Biochemist: The target is a MobA/MobL domain-containing protein from Hyphomicrobiales: MVAMAAYRAGQRLTDERRGIDVDFRRRRGVVHAEILAPEGSADWLLDRETLWNGVERMETRRDAQLAREINMALPYELNADEQLALVRSFVLEQFVSLGMVADIAIHAPVIEKWDDPRNFHAHVLLTMR

The starting binder is a nanobody: QVQLVESGGGLVQAGDSLRLSCAASGRTFDILALGWFRQAPGKERERVASITTTWDVTDYADSVKGRFTISRDNAKRTLYLQMNTLKPEDTAVYYCAAMDKKLGNYWGQGTQVTVSS

A model of the two together, with the target as the first chain:
Amino acid sequence: MVAMAAYRAGQRLTDERRGIDVDFRRRRGVVHAEILAPEGSADWLLDRETLWNGVERMETRRDAQLAREINMALPYELNADEQLALVRSFVLEQFVSLGMVADIAIHAPVIEKWDDPRNFHAHVLLTMR
Amino acid sequence: QVQLVESGGGLVQAGDSLRLSCAASGRTFDILALGWFRQAPGKERERVASITTTWDVTDYADSVKGRFTISRDNAKRTLYLQMNTLKPEDTAVYYCAAMDKKLGNYWGQGTQVTVSS
């Protein structure tokens, strides 16, 4: 989970179970990363490293499914603020309202070969209840 | 009908800086990306830098990373290329490019940058 969260968010996180750092800060096209949590949640749940190391520790109990991932295509016609609002409102209404913590990341295309840059998407990592 | 006009080129010495500008005029529909290309005599045109318009995602050729910065001012409809620590290898005609969903790709006429040692 820690490596997956680091990869989606384009960040460097310490994987405590493996005793290593995973570093995806050079990943291109990660334009936004944010954790959304139920109102009144502890502030440390909003820390990506702490959150996903905690989720991995729970996996040692033979309950293997502690997270889910959702991929969302985003309309290229929306500007950056509109894309963000769409993702945030959907995730808050559909998942966070049920008590889940969501780690969202927005990926935008990078032009390497002067090719059409219209493939925007969001990755959403969800804690299980 | 869409015109791109580059400016800011010239003759400079190695180590100097220049800033190129590209002004867009005419009607456009959906600009998806903007970029700078360059062509030295006898060589193929190469991409120098690009920027997308939704999230301003930039990309650079390896030869210019850390030295060049692409930016834009949407209100002025202007694209910029800040070129720092110029080298003789940067000598080329520099072209502004735009990718429009409906109108396709547009190119300026180019501006000469010459870097002497």
């Amino acid at each position: 989970m820690v490596a997956m969260a680091a990869y989606r968010a384009g960040q460097r996180l310490t994987d405590e179970r493996r005793g290593i750092d995973v570093d995806f800060r050079r990943r291109r096209g990660v334009v936004h990363a944010e954790i959304l949590a139920p109102e009144g949640s502890a502030d440390w749940l909003l820390d990506r490293e702490t959150l996903w190391n905690g989720v991995e520790r729970m996996e040692t109990r033979r309950d293997a499914q502690l997270a889910r991932e959702i991929n969302m295509a985003l309309p290229y016609e929306l500007n950056a603020d509109e894309q963000l609002a769409l993702v945030r409102s959907f995730v808050l209404e559909q998942f966070v309202s049920l008590g889940m913590v969501a780690d969202i990341a927005i990926h935008a295309p990078v032009i390497e070969k002067w090719d059409d840059p219209r493939n925007f998407h969001a990755h959403v990592l969800l804690t299980m209840r | 009908q869409v015109q791109l006009v580059e400016s800011g080129g010239g003759l400079v010495q190695a180590g100097d800086s220049l800033r190129l500008s590209c002004a867009a005029s005419g009607r456009t529909f959906d600009i998806l990306a903007l970029g700078w290309f360059r062509q030295a005599p006898g060589k193929e045109r190469e991409r120098v830098a690009s920027i997308t318009t939704t999230w301003d995602v930039t990309d650079y050729a390896d030869s210019v990373k850390g030295r060049f910065t692409i930016s834009r001012d949407n209100a002025k409809r202007t694209l910029y290329l800040q070129m720092n620590t110029l080298k003789p290898e940067d000598t080329a005609v520099y072209y502004c490019a735009a990718m429009d969903k409906k109108l396709g790709n547009y190119w300026g006429q180019g501006t000469q940058v010459t870097v002497s040692s």

Where do they meet?

Structural biologist: With each chain numbered sequentially, the binder's CDR2 lies against the target's Arg28, Val31, Ala80 and Phe120. CDR1, CDR3 and some framework residues meet the target loop from Val110 to Arg118. All structures and outcomes here are computed predictions, with nothing measured in an assay.

Biochemist: The binder's Leu34, in CDR1, only grazes the target's Trp114. Does isoleucine in its place leave affinity intact?

Structural biologist: Yes, predicted affinity is intact. Isoleucine makes the same glancing contact, and the starting design remains the current lead.

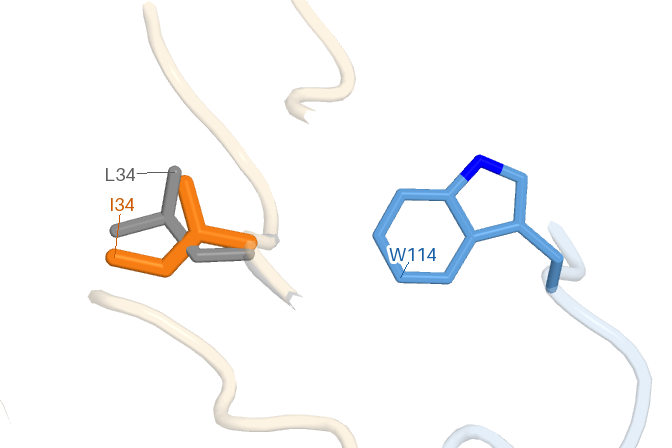
Isoleucine in place of Leu34 near target Trp114, with the old side chain gray, the new one orange and the target blue. Here and below, any dashes link polar atoms that lie close in one sampled model; the discussion ignores those that don't recur across predictions.

Biochemist: Leu32 packs against the target's Tyr76, Pro117 and Arg118. Does isoleucine there enhance affinity?

Structural biologist: No, modelled affinity is comparable, so leucine stays. Isoleucine keeps only Pro117, suggesting the other contacts contribute little.

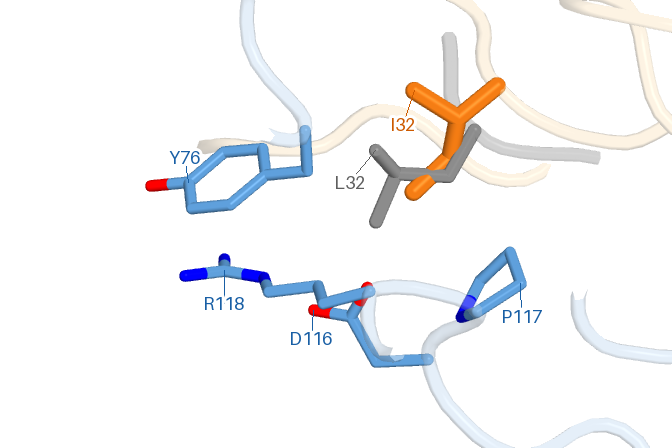
Isoleucine in place of Leu32, with target Tyr76, Pro117 and Arg118.

Biochemist: In CDR2, Ser50 hydrogen-bonds to the backbone of the target's Ile111 and touches Trp114. Does tryptophan in its place favour binding or disfavour it?

Structural biologist: It strongly disfavours predicted binding and is dropped. No reliable pose emerges, probably because the ring cannot fit beneath that target loop.

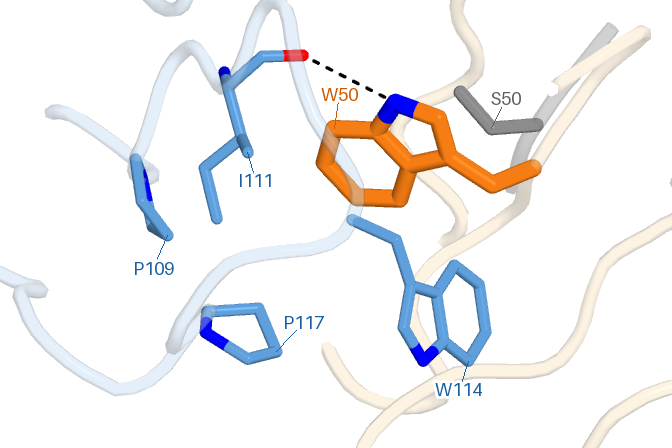
Tryptophan in place of Ser50, with target Ile111 and Trp114.

Biochemist: Lys101, in CDR3, hydrogen-bonds to the target's Tyr76 and lies against Arg118. Judge glycine in its place: does binding drop?

Structural biologist: No, predicted binding climbs, making this the current lead. The glycine backbone hydrogen-bonds to Arg118, and the binder's Thr54 gains the target's Ala80. Removing a positive charge beside arginine likely outweighs the lost bond to Tyr76.

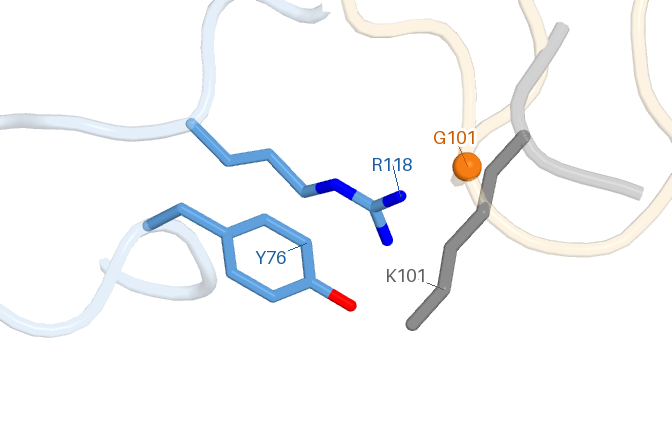
Glycine in place of Lys101, with target Tyr76 and Arg118.

Biochemist: Leu32 now touches the target's Pro117 and Arg118, while Asn105 hydrogen-bonds to its Trp114. Is complex formation favoured by proline in place of Leu32 with glycine in place of Asn105?

Structural biologist: It is heavily disfavoured in the prediction, with no convincing pose, so neither is kept. Proline restricts a backbone and glycine loosens one, so either could disturb its loop.

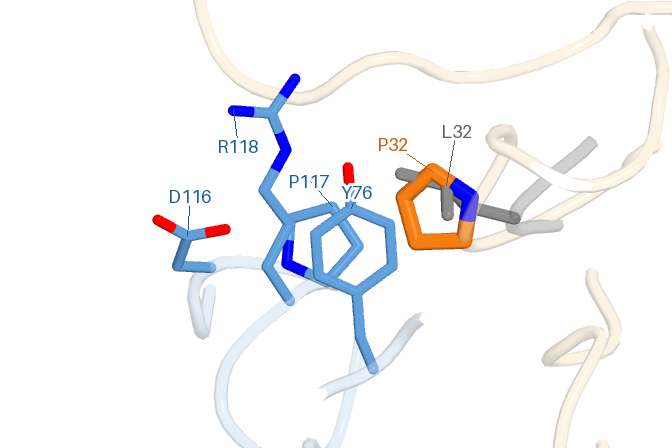
Proline in place of Leu32, with target Pro117 and Arg118.

Biochemist: Ala33 rests on the target's Trp114. Should tyrosine in its place bind worse than the current lead?

Structural biologist: Yes, it is expected to bind worse, so alanine stays. Tyrosine touches the target's Ile111, Trp114 and Pro117 and bonds to the Ile111 backbone, but the binder's Ser50 loses that bond and its packing. The ring seems to crowd out a neighbour.

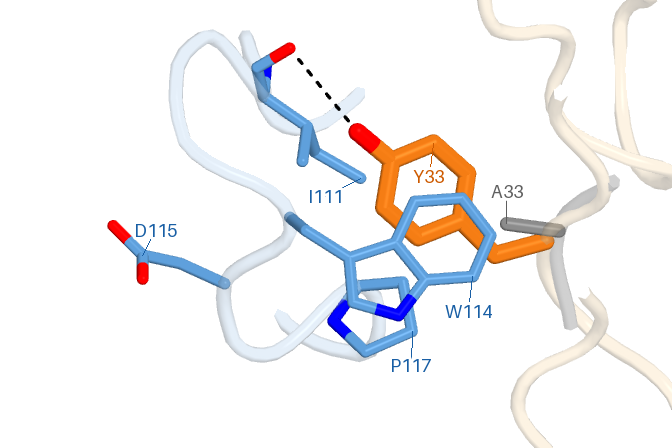
Tyrosine in place of Ala33, with target Ile111, Trp114 and Pro117.

Biochemist: Does proline alone in place of Leu32, beside the target's Pro117 and Arg118, leave affinity intact?

Structural biologist: No, predicted affinity drops, though less than with the pair, and leucine stays. Proline keeps both contacts and adds Tyr76, but the binder's Ala33 and Phe37 lose the target's Trp114. A stiffer CDR1 may seat the binder differently.

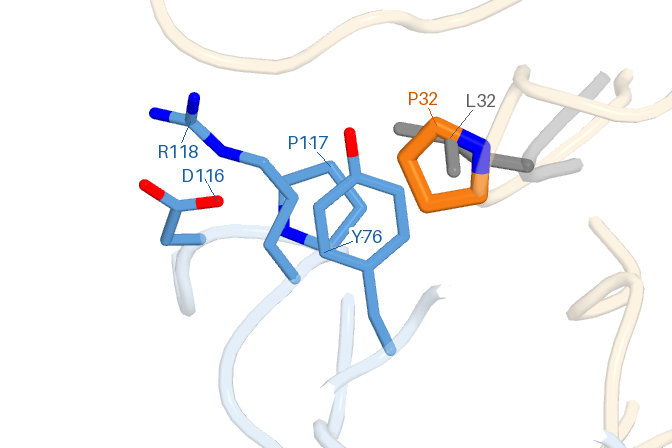
Proline in place of Leu32, with target Tyr76, Pro117 and Arg118.

Biochemist: Val57 touches the target's Val110, and Asn105 bonds to its Trp114. Does tryptophan in place of Val57 with aspartate in place of Asn105 enhance affinity?

Structural biologist: Yes, computed affinity is enhanced, and both enter the current lead. Trp57 spreads across the target's Arg28, Gly29, Val31, Ala108 and Val110, while Asp105 only brushes Trp114 and the binder's Ser50 loses its backbone bond. Broader burial is a plausible cause, but the substitutions' effects cannot be separated.

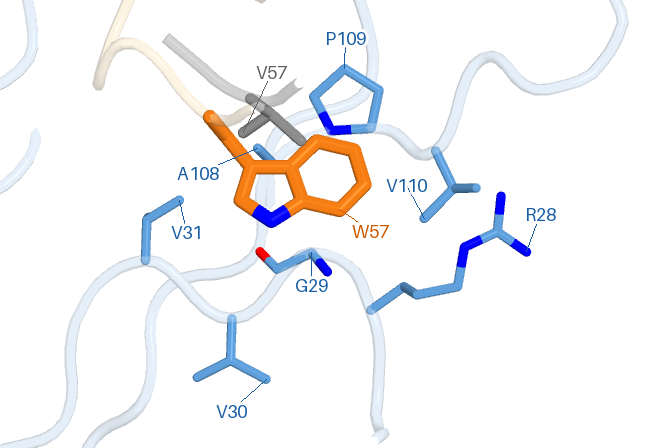
Tryptophan in place of Val57, with target Arg28, Val31, Ala108 and Val110.

Biochemist: Trp57 covers that patch, and Met99 packs against the target's Trp114, Asp115 and Pro117. Does valine in place of Trp57 with alanine in place of Met99 favour binding?

Structural biologist: It disfavours predicted binding, so neither is kept. Valine reaches only Val110, and alanine only Trp114. Both give up packing, so either could be responsible.

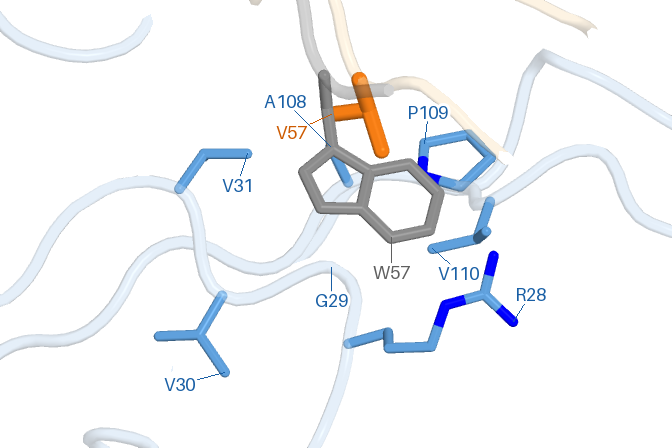
Valine in place of Trp57, with target Arg28, Val31, Ala108 and Val110.

Biochemist: Ala98, at the base of CDR3, scarcely meets the target's Trp114. With methionine in its place, does binding drop?

Structural biologist: Yes, modelled binding drops sharply, and alanine stays. Methionine adds no packing, while the binder's Thr54 loses the target's Asn79 and Ala80, and Trp55 loses Leu84. Those distant losses suggest an indirect effect.

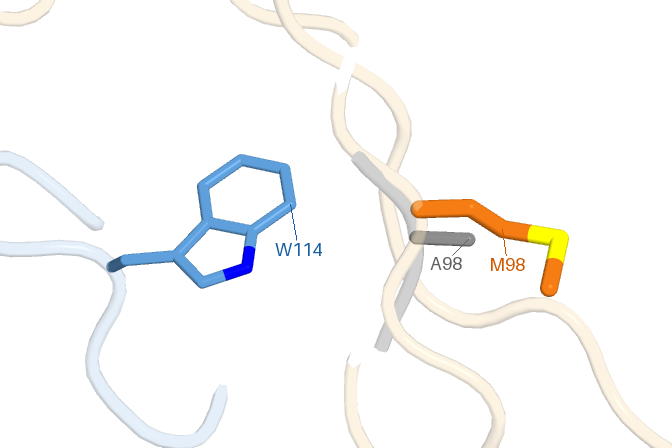
Methionine in place of Ala98, with target Trp114.

Biochemist: Trp57 spans the target's Arg28 to Val110 patch, and Gly101 now just skims its Tyr76 and Arg118. Is complex formation favoured by alanine in place of Trp57 with phenylalanine in place of Gly101?

Structural biologist: It is predicted to be strongly disfavoured, and both are discarded. Without a trustworthy pose, lost packing at 57 and crowding at 101 remain equally possible.

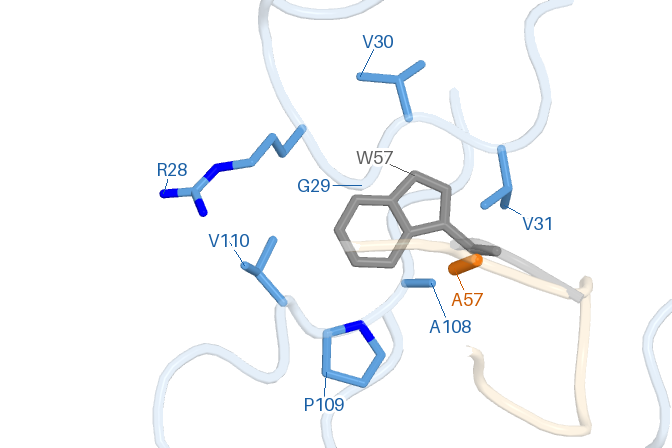
Alanine in place of Trp57, with target Arg28, Val31, Ala108 and Val110.

Biochemist: Leu34 and Ala98 both lie at the fringe of the target's Trp114. Should valine in place of Leu34 with glycine in place of Ala98 bind worse?

Structural biologist: Yes, far worse in the prediction, which finds no dependable pose, so the current lead stands. Shrinking both may weaken the support beneath the binder's loops.

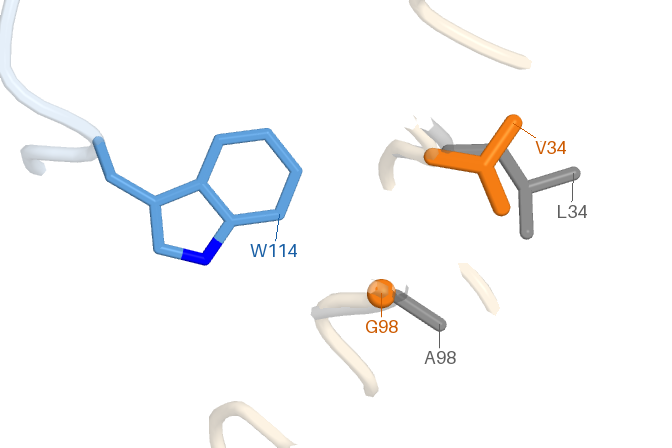
Valine in place of Leu34 and glycine in place of Ala98, with target Trp114.

Biochemist: Trp55 packs against the target's Val31, His32, Ala80, Leu84, Ile106 and Phe120 and hydrogen-bonds to Gln83. Leu103 touches its Asp116 and Arg118. Does leucine in place of Trp55 with serine in place of Leu103 leave affinity intact?

Structural biologist: No, predicted affinity falls steeply, no pose is credible, and neither is kept. Leucine can neither fill tryptophan's space nor donate its hydrogen bond, though serine may share the blame.

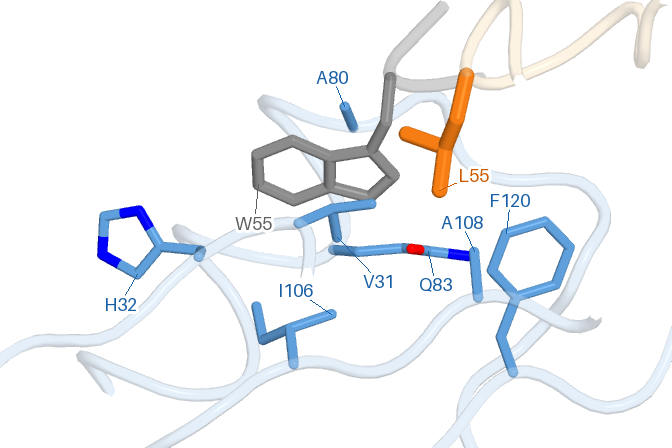
Leucine in place of Trp55, with target Val31, Gln83, Ile106 and Phe120.

Biochemist: Ser50 now makes only faint contact with the target's Ile111 and Trp114. Does threonine in its place enhance affinity?

Structural biologist: No, expected affinity is comparable, so serine stays. Threonine packs on both residues, so there seems to be room for a methyl group, though not for the earlier tryptophan.

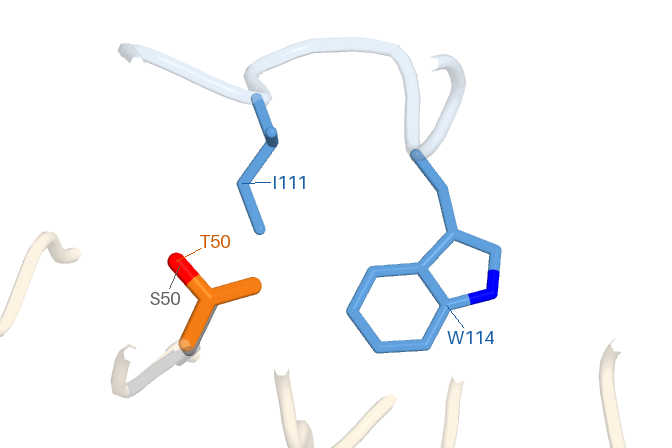
Threonine in place of Ser50, with target Ile111 and Trp114.

Biochemist: Does threonine in place of Ala98, at the edge of the target's Trp114, favour binding?

Structural biologist: It disfavours modelled binding and is set aside. Threonine has no lasting target contact, and the pose shifts: the binder's Leu32 leaves the target's Pro117 and Arg118, and Ala33 leaves Trp114. As with methionine and perhaps glycine, departing from alanine may alter how CDR3 sits.

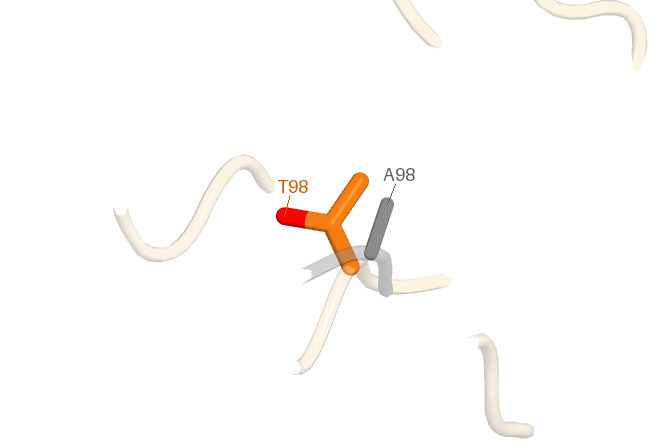
Threonine in place of Ala98, with the old binder laid onto the new pose and no target residue near enough to draw.

Biochemist: Thr54, in CDR2, packs against the target's Asn79, Ala80 and Phe120. With isoleucine in its place, does binding drop?

Structural biologist: No, predicted binding climbs, and this becomes the current lead. Isoleucine keeps those contacts and adds Tyr76. It is branched like threonine but longer and nonpolar, which probably suits the aromatic neighbours.

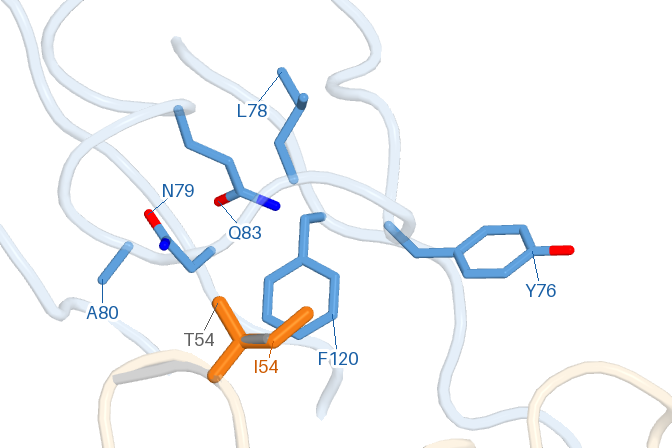
Isoleucine in place of Thr54, with target Tyr76, Asn79, Ala80 and Phe120.

Biochemist: Gly104, in CDR3, has no consistent target contact. Is complex formation favoured or disfavoured by isoleucine in its place?

Structural biologist: Neither; predicted formation is essentially unaffected, so glycine stays. Isoleucine makes no steady contact either, and added packing elsewhere brings no clear benefit.

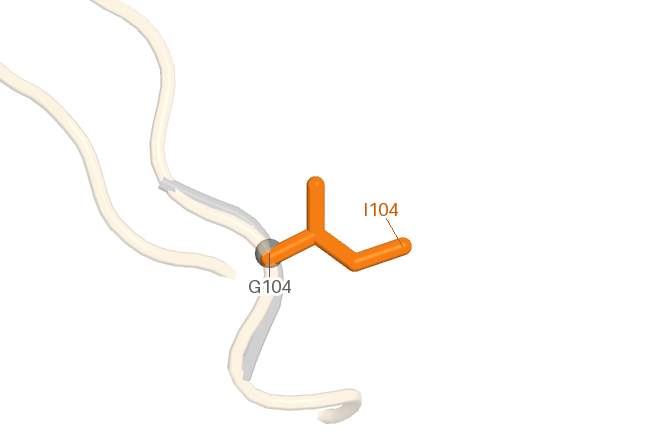
Isoleucine in place of Gly104, with no target residue near enough to draw.

Biochemist: Which design is best overall?

Structural biologist: The one carrying Ile54, Trp57, Gly101 and Asp105, predicted to bind far better than the start, with a confident interface: QVQLVESGGGLVQAGDSLRLSCAASGRTFDILALGWFRQAPGKERERVASITTIWDWTDYADSVKGRFTISRDNAKRTLYLQMNTLKPEDTAVYYCAAMDGKLGDYWGQGTQVTVSS

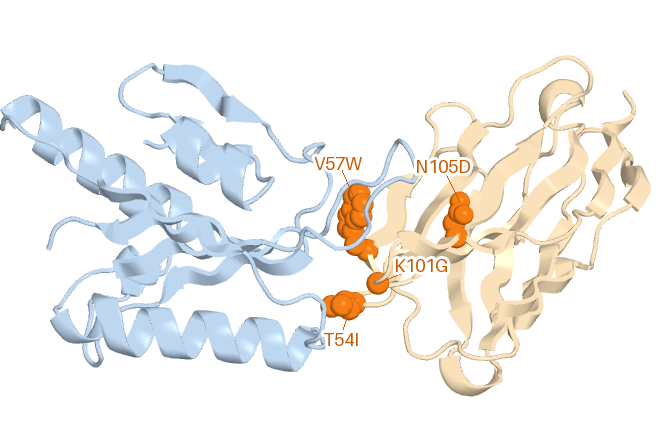
The final complex, with the target pale blue, the binder pale orange and the substituted side chains as orange spheres.

Biochemist: So what does this target want from a binder?

Structural biologist: The predictions favour large hydrophobic side chains in CDR2: isoleucine at 54 against the target's Tyr76 and Phe120, tryptophan at 55 bonding to its Gln83, and tryptophan at 57 over its Val31 and Val110. Support for the tryptophans comes from contacts and paired substitutions only. The binder's Asp59 adds a salt bridge to the target's Arg28.

On the other side, the binder's Ala33, Phe37, Ala97, Met99 and Trp107 surround the target's Trp114, while Leu32 and Leu103 lie along its Asp116 to Arg118 stretch. The predictions favour small residues at binder positions 33 and 50, alanine at 98, and glycine over lysine at 101, beside the target's Arg118. They argue against proline at 32, bulky rings at 33 or 50, and enlarging 98, even though it hardly meets the target.